# Redesigning a minibinder for an Aquimarina HTH domain-containing protein

Our target is an HTH domain-containing protein from Aquimarina.

Target sequence: MNVIIKQIELIARIDQLIRLEATGCPVSLSKRLGVSKTTLYRIINTMKDLNAPVVYDPYVESFVYEEAVGFQFGFYTSASLNANRQGVKKYA

Starting minibinder: SKREKFLRDANELFDEFSKELEEGDESNKFVIATFSENPKPVTPDNFKEDFKDLVKKLLKLVED

Here is the predicted structure of the unmutated complex.
């Protein structure tokens, strides 16, 4: 399987959990994903390089987005792109 | 090596996506790995640069 697709799929899984505010703490998330905490933070930092406004919220016990965003990769219709507001935290 | 495999896989994916982008129309927009409220589809003109930027960032996840 293509390594880049594997990395994208992993980011998409983390994105879905973040949008649901359901990652758990860093230890729990790393265990769920089958990676070390070090590898998890490398992935989080890569997501930040991709402009993800991700932070850890200890009161929610989850990574969360500071802005209404979600991860997008692939082919979409114009309608699908314009309606993409699923799983992002609202600011108002 | 893992780095060599990554780069081969990147070239393979580039060729695959280039073909899909050339054959696409209005109903078949392509978005290259973004965290945005309003994602902007890539154009044929932007694709090569945007794909290289993605690969550079993902290369950081490859073990030496």
């Amino acid at each position: 399987m293509n390594v880049i697709i594997k990395q994208i799929e992993l980011i998409a899984r983390i994105d879905q959990l973040i949008r649901l505010e359901a990652t758990g703490c860093p230890v729990s998330l790393s265990k769920r994903l089958g990676v070390s905490k070090t590898t998890l933070y490398r992935i989080i930092n890569t997501m930040k390089d991709l402009n993800a406004p991700v932070v850890y919220d200890p009161y929610v016990e989850s990574f969360v987005y500071e802005e209404a965003v979600g991860f997008q990769f692939g082919f979409y219709t114009s309608a699908s792109l314009n309606a993409n507001r699923q799983g992002v935290k609202k600011y108002a | 090596s893992k780095r060599e495999k990554f780069l081969r896989d990147a070239n393979e994916l580039f060729d695959e996506f280039s073909k899909e982008l050339e054959e696409g129309d209005e109903s078949n927009k392509f978005v290259i790995a973004t965290f945005s409220e309003n994602p902007k589809p890539v154009t044929p003109d932007n694709f090569k640069e945007d794909f290289k930027d993605l690969v550079k960032k993902l290369l950081k996840l490859v073990e030496d």

Every structure and every effect on binding that follows is a computed prediction, and nothing has been measured.

## 1. F6Q+T34W

We begin with two replacements in the binder. F6, in its first helix, rests against target I4, while T34, in its strand, pairs backbone to backbone with target Q72.

The variant ranks far worse than its parent, the best design so far. The calculation cannot place it reliably on the target, so we have no new contacts to read. Losing a hydrophobic ring could be responsible, as could crowding the strand with tryptophan.

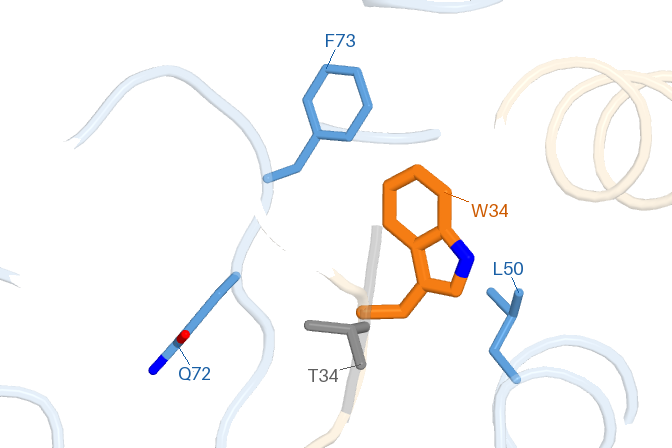
T34W near target L50, Q72 and F73, with the old side chain in gray, the new one in orange and target residues in blue. Each close-up shows one of several predicted models, with close polar atoms joined by dashes; only those that persist from model to model count as bonds in the text.

## 2. D9N+A10V

Back in the starting design, we change two neighbors in the first helix. D9 hydrogen-bonds with target N2 and the backbone of target V3, and A10 just grazes target I4.

This pair is strongly disfavored by the calculation, and no dependable binding arrangement emerges. Asparagine may be a poorer partner than charged aspartate for that stretch of backbone, or branched valine may fit badly where alanine sits.

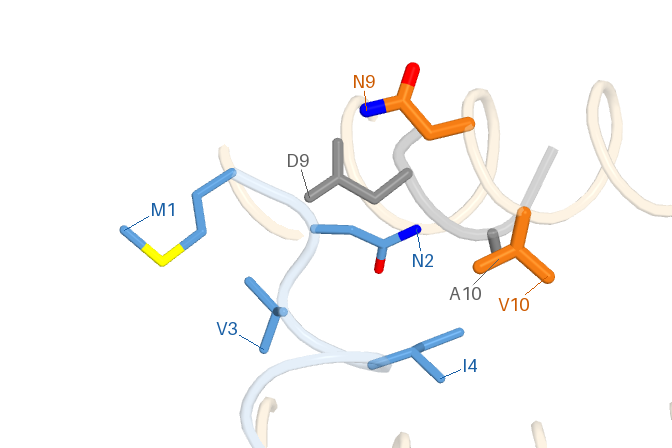
D9N and A10V beside target M1, N2, V3 and I4.

## 3. F17E+F30R

Now two binder phenylalanines become charged. F17, in the first helix, contacts target F73, and F30, in the loop before the strand, lies against target G74 and F75.

The change is predicted to be highly deleterious. The binder's position is again uncertain, but a reasonable inference is that this aromatic patch accommodates charges poorly, since burying them means stripping away their water.

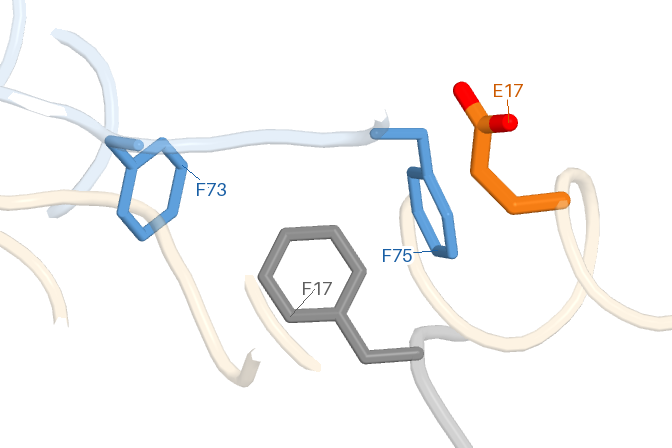
F17E near target F73 and F75, with the variant laid onto the parent's pose.

## 4. F17L+F35L

What about leucine? It replaces both F17, the partner of target F73, and the strand residue F35, which nestles among target I11, D15, M47, L50, A52, Y65 and F71.

The variant ranks far worse. L17 now meets target F75 and Y91. L35 touches target A52, V69, G70 and F71 but misses the rest of the pocket, and binder D9 loses its hydrogen bonds to the target. Leucine probably underfills the pocket, although we cannot separate that from the change at position 17.

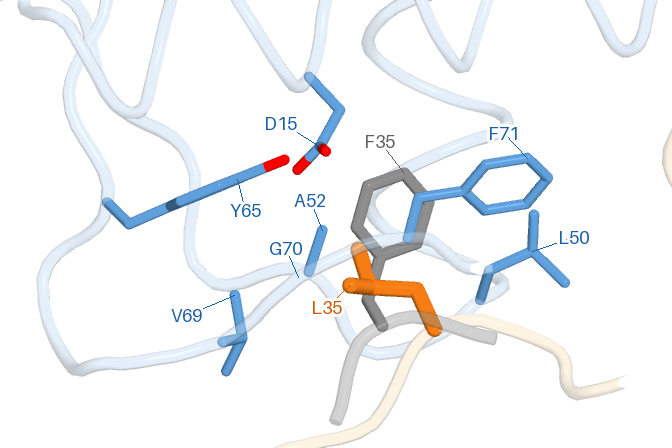
F35L among target D15, L50, A52, Y65 and F71.

## 5. K5E+V55E

Next, each binder helix receives a glutamate. In the parent, K5 leans on target V3, and V55, in the second helix, only brushes target I4.

The calculation disfavors the pair. E5 still reaches V3, while E55 makes no lasting contact with the target. Binder F6 adds a contact with target Q7, and binder L58 with target I4 and I8, so the contacts offer little explanation. A charge near hydrophobic I4 may be part of the cost.

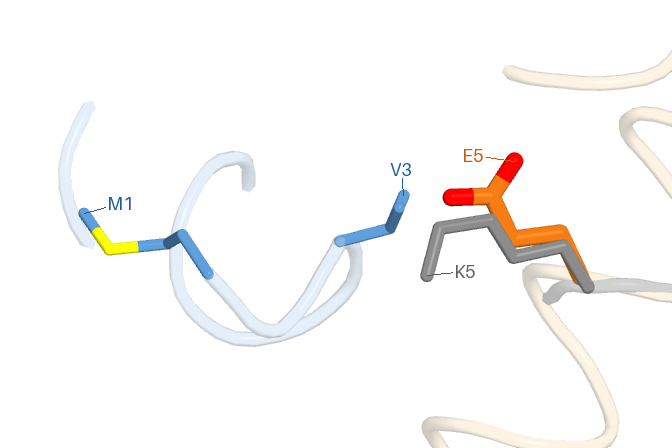
K5E next to target M1 and V3.

## 6. L13Q+K29R

L13, in the binder's first helix, sits against target I4 and I5. K29, in the loop, shares a backbone hydrogen bond with target Y76 and touches target L81.

With glutamine and arginine in their places, the design ranks worse. Notice that both new residues keep the same partners. The difference may lie in the chemistry of those contacts, since a polar amide is a poorer match than leucine for isoleucine side chains.

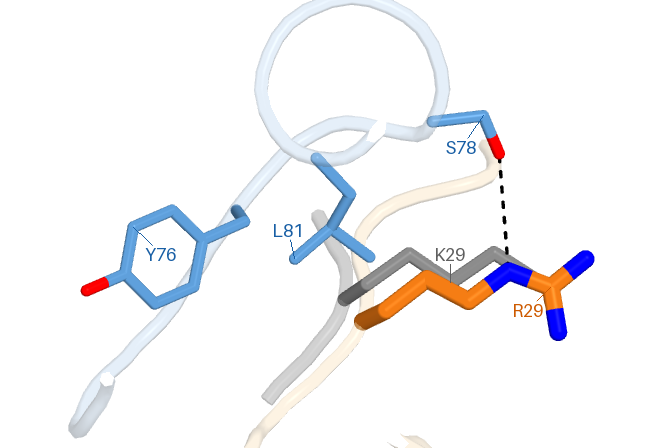
K29R alongside target Y76, S78 and L81.

## 7. K29Q+L61R

We return to K29, with its links to target Y76 and L81, and also replace L61. That leucine, near the end of the binder's second helix, fits among target Q7, R42, I43 and T46.

The combination is predicted to be deleterious. Q29 keeps the backbone bond and adds a hydrogen bond to target S78. R61 contacts target R42 and N45 and forms a salt bridge with target D49, but leaves Q7, I43 and T46. Binder A33 and K57 also lose hydrogen bonds. The new polar contacts apparently do not repay these losses.

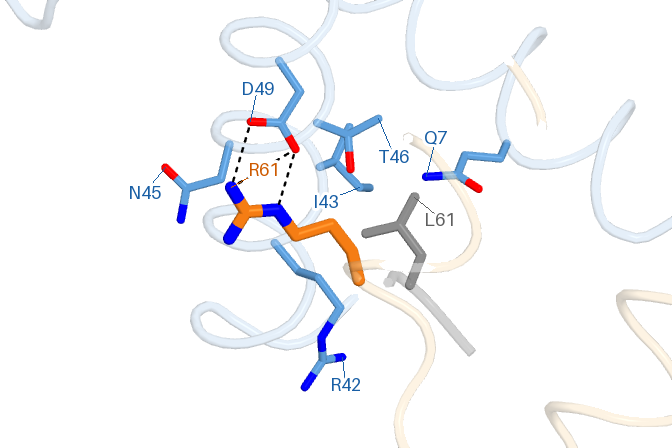
L61R with target Q7, R42, I43, N45, T46 and D49.

## 8. E20Y+L54E

Here one glutamate leaves the binder and another arrives. E20, in the first helix, lies against target F75, and L54, in the second, lightly touches target L50 and F73.

This variant ranks far below the parent and cannot be positioned with confidence. My suspicion falls on the charge at position 54, next to hydrophobic target residues, but the tyrosine is not tested alone.

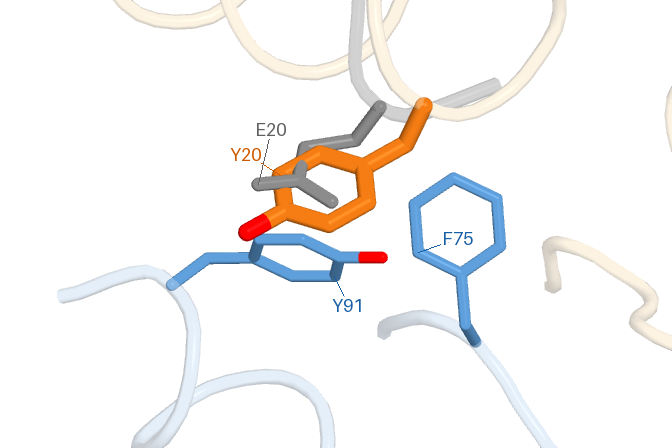
E20Y near target F75 and Y91.

## 9. I32V+L61H

Our parent is still the starting design. Its loop residue I32 skims target Q72 and F73, and its L61 occupies the site formed by target Q7, R42, I43 and T46.

The replacements are disfavored by the calculation. V32 makes the same faint contacts as isoleucine. H61 keeps T46, meets target N45 and hydrogen-bonds to target D49, giving up the rest of the site. Both polar residues tried at position 61 turn toward D49, which suggests that a nonpolar side chain stays seated better.

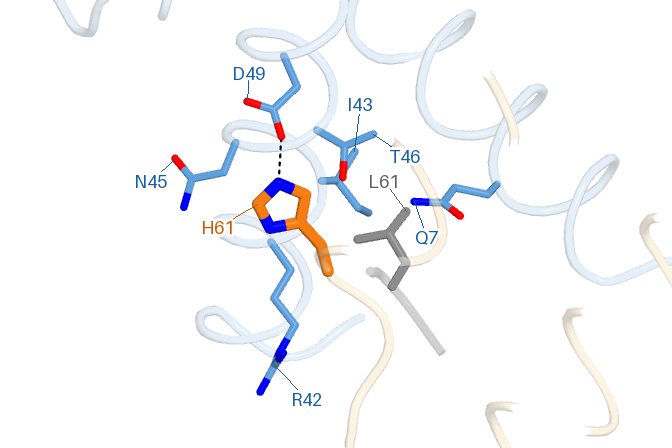
L61H amid target Q7, R42, I43, N45, T46 and D49.

## 10. E20R+V31Y

Now we reverse the charge at binder E20, beside target F75, and enlarge V31. This loop valine touches target Q72, Y76 and L81, and its backbone pairs with that of target G74.

The variant ranks better and becomes the new parent. Both replacements keep the earlier partners. Elsewhere, binder S36 gains a backbone hydrogen bond with target G70, and binder L58 reaches target I8. Tyrosine may cover its patch more fully than valine, though arginine could share the credit.

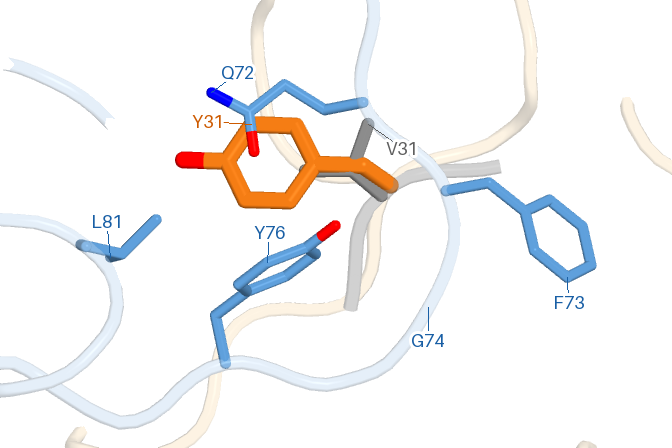
V31Y against target Q72, G74, Y76 and L81.

## 11. K29G+E37K

On this new parent, we alter the loops on either side of the strand. K29 makes its backbone bond with target Y76, and E37 has only glancing contact with target A68 and V69.

Together the replacements rank worse. G29 preserves the backbone bond and K37 forms a salt bridge with target E67, but binder L58 loses target I8. Glycine may loosen the loop enough to outweigh the new charge pair. The parent stays as it is.

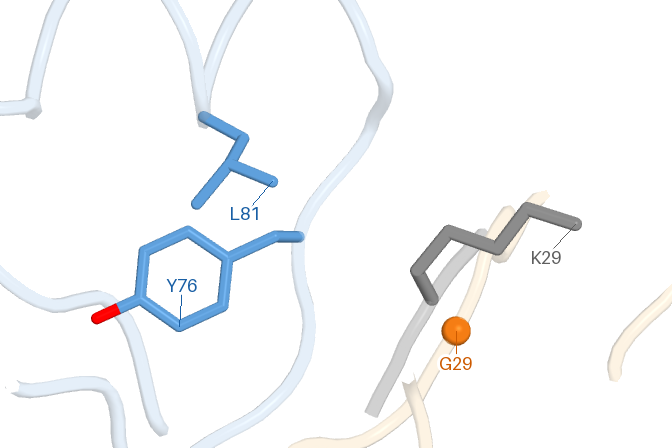
K29G by target Y76 and L81.

## 12. I32M+T34N

Both of these binder positions are only lightly engaged in the parent. I32 grazes target Q72 and F73 from the loop, and T34 brushes target L50, G70, F71 and Q72 from the strand.

The pair is predicted to be beneficial, and we carry both forward. M32 remains marginal at the interface, whereas N34 hydrogen-bonds to target N51. Binder R20 and L58 gain hydrogen bonds to target A92 and Q7, respectively, and binder F30 meets target F73. The asparagine pairing is a plausible reason, though methionine may also contribute.

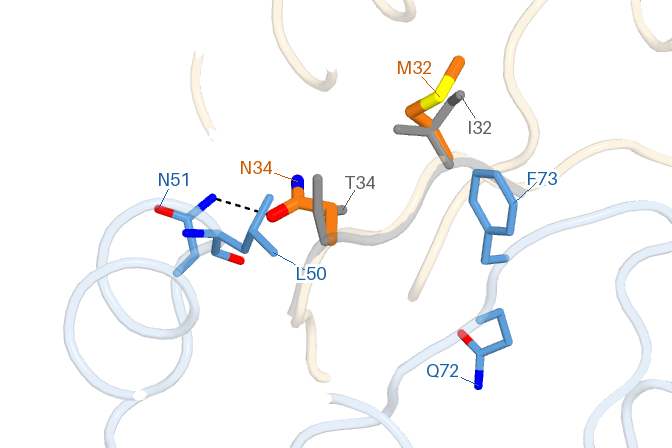
T34N and I32M with target L50, N51, Q72 and F73.

## 13. Y31E+L54M

We revisit the binder's loop tyrosine, Y31, which covers target Q72, Y76 and L81. We also replace L54 in the second helix, which now rests on target F73.

The calculation strongly disfavors this variant. M54 still contacts F73, and E31 keeps Q72, Y76 and the backbone bond to target G74, but loses L81. Binder R20 also loses its bond to target A92. Most likely, a smaller, charged side chain cannot stand in for the ring on this partly hydrophobic surface.

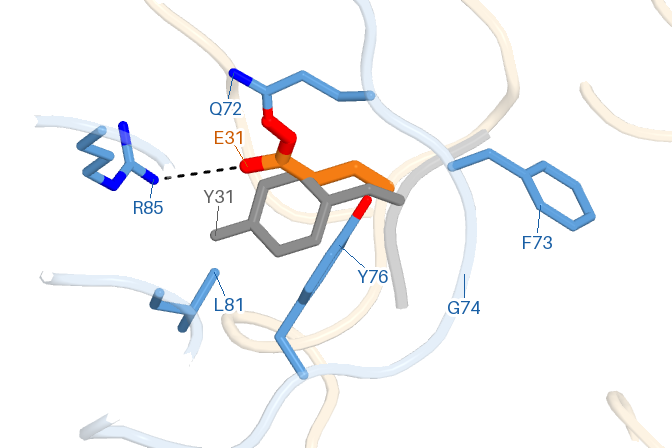
Y31E near target Q72, G74, Y76, L81 and R85.

## 14. A10W+K57F

This time each binder helix receives an aromatic residue. A10 scarcely reaches target I4, while K57 lies along target D49 and hydrogen-bonds to its backbone.

The result ranks far worse than the parent. W10 does contact I4, and F57 contacts target D49 and L50, but phenylalanine cannot supply lysine's hydrogen bond. Binder K5 also loses target V3. Position 10 may have little spare room, which would fit the valine in variant 2, though neither replacement is tested alone.

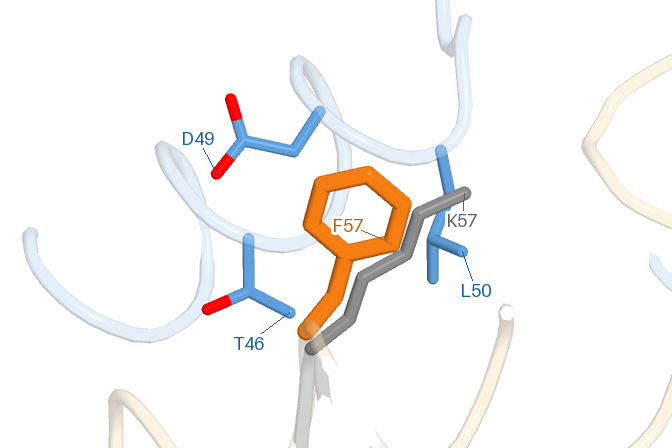
K57F beside target T46, D49 and L50.

## 15. S18K+E37K

Two lysines come next. S18, in the binder's first helix, has no persistent contact with the target, and the loop residue E37 just skims target A68 and V69.

This variant is favored by the calculation and takes over as parent. K18 finds no steady partner either, but K37 again forms the salt bridge with target E67. Binder L13 gains target F73, and binder N34 pairs with the backbone of target Q72. Trading a like charge for an opposite one near E67 probably helps, which points to glycine as the problem in variant 11. Still, K18 could act indirectly.

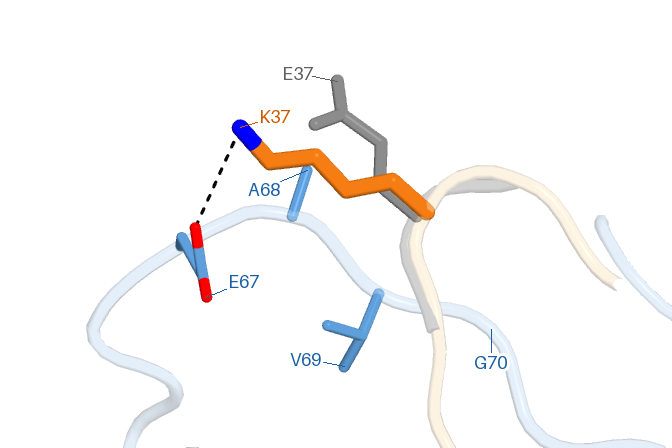
E37K with target E67, A68, V69 and G70.

## 16. R20Y+K37Y

Now two positive binder residues become tyrosines. R20 rests on target F75 from the first helix, and K37 holds the salt bridge with target E67 from the loop.

The exchange is predicted to be deleterious. Y20 still touches F75, but Y37 leaves E67 for target A68, and binder L13 loses target F73. The missing salt bridge is the simplest explanation, although both variants containing Y20 rank below their parents.

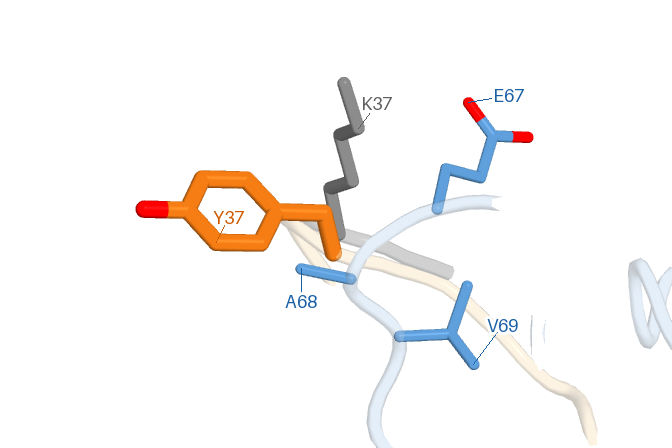
K37Y next to target E67, A68 and V69.

## What this target wants from a binder

The best design is variant 15, which carries S18K+E20R+V31Y+I32M+T34N+E37K. It ranks far better than the start, and its interface is predicted with confidence.

Final sequence: SKREKFLRDANELFDEFKKRLEEGDESNKFYMANFSKNPKPVTPDNFKEDFKDLVKKLLKLVED

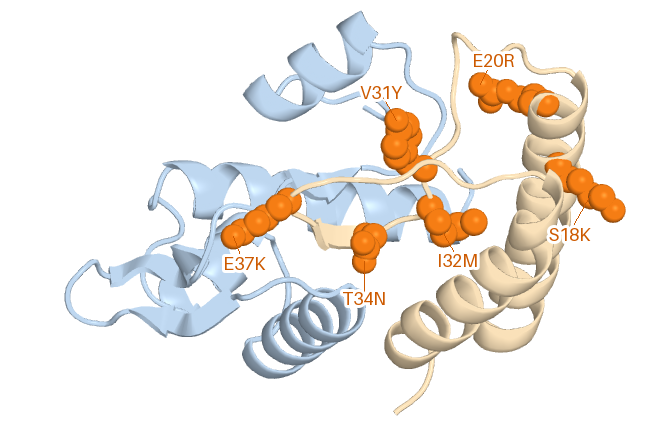
The whole final complex, with the target in pale blue, the binder in pale orange and side chains that differ from the start as orange spheres.

Because the replacements come in pairs, our lessons about single positions are inferences. The predictions favor a binder whose loop and strand pair with the target backbone at G70, Q72, G74 and Y76. Along that binder segment, they favor aromatic rings at 30 and 31, phenylalanine filling the pocket at 35, asparagine at 34 facing target N51, and a positive charge at 37 facing target E67.

On the binder's helices, they favor hydrophobic F6 and L13 against target I4, F17 against target F73 and F75, and L61 against target I43 and T46, with arginine accepted at position 20. Binder D9 supplies hydrogen bonds near the target's N terminus, and binder K57 and K60 engage target D49.

The predictions argue against polar replacements at the hydrophobic contacts, negative charge at binder positions 31, 54 and 55, extra bulk at 10 and glycine at 29. They favor new hydrogen bonds and salt bridges made from lightly engaged positions, with the hydrophobic contacts left in place.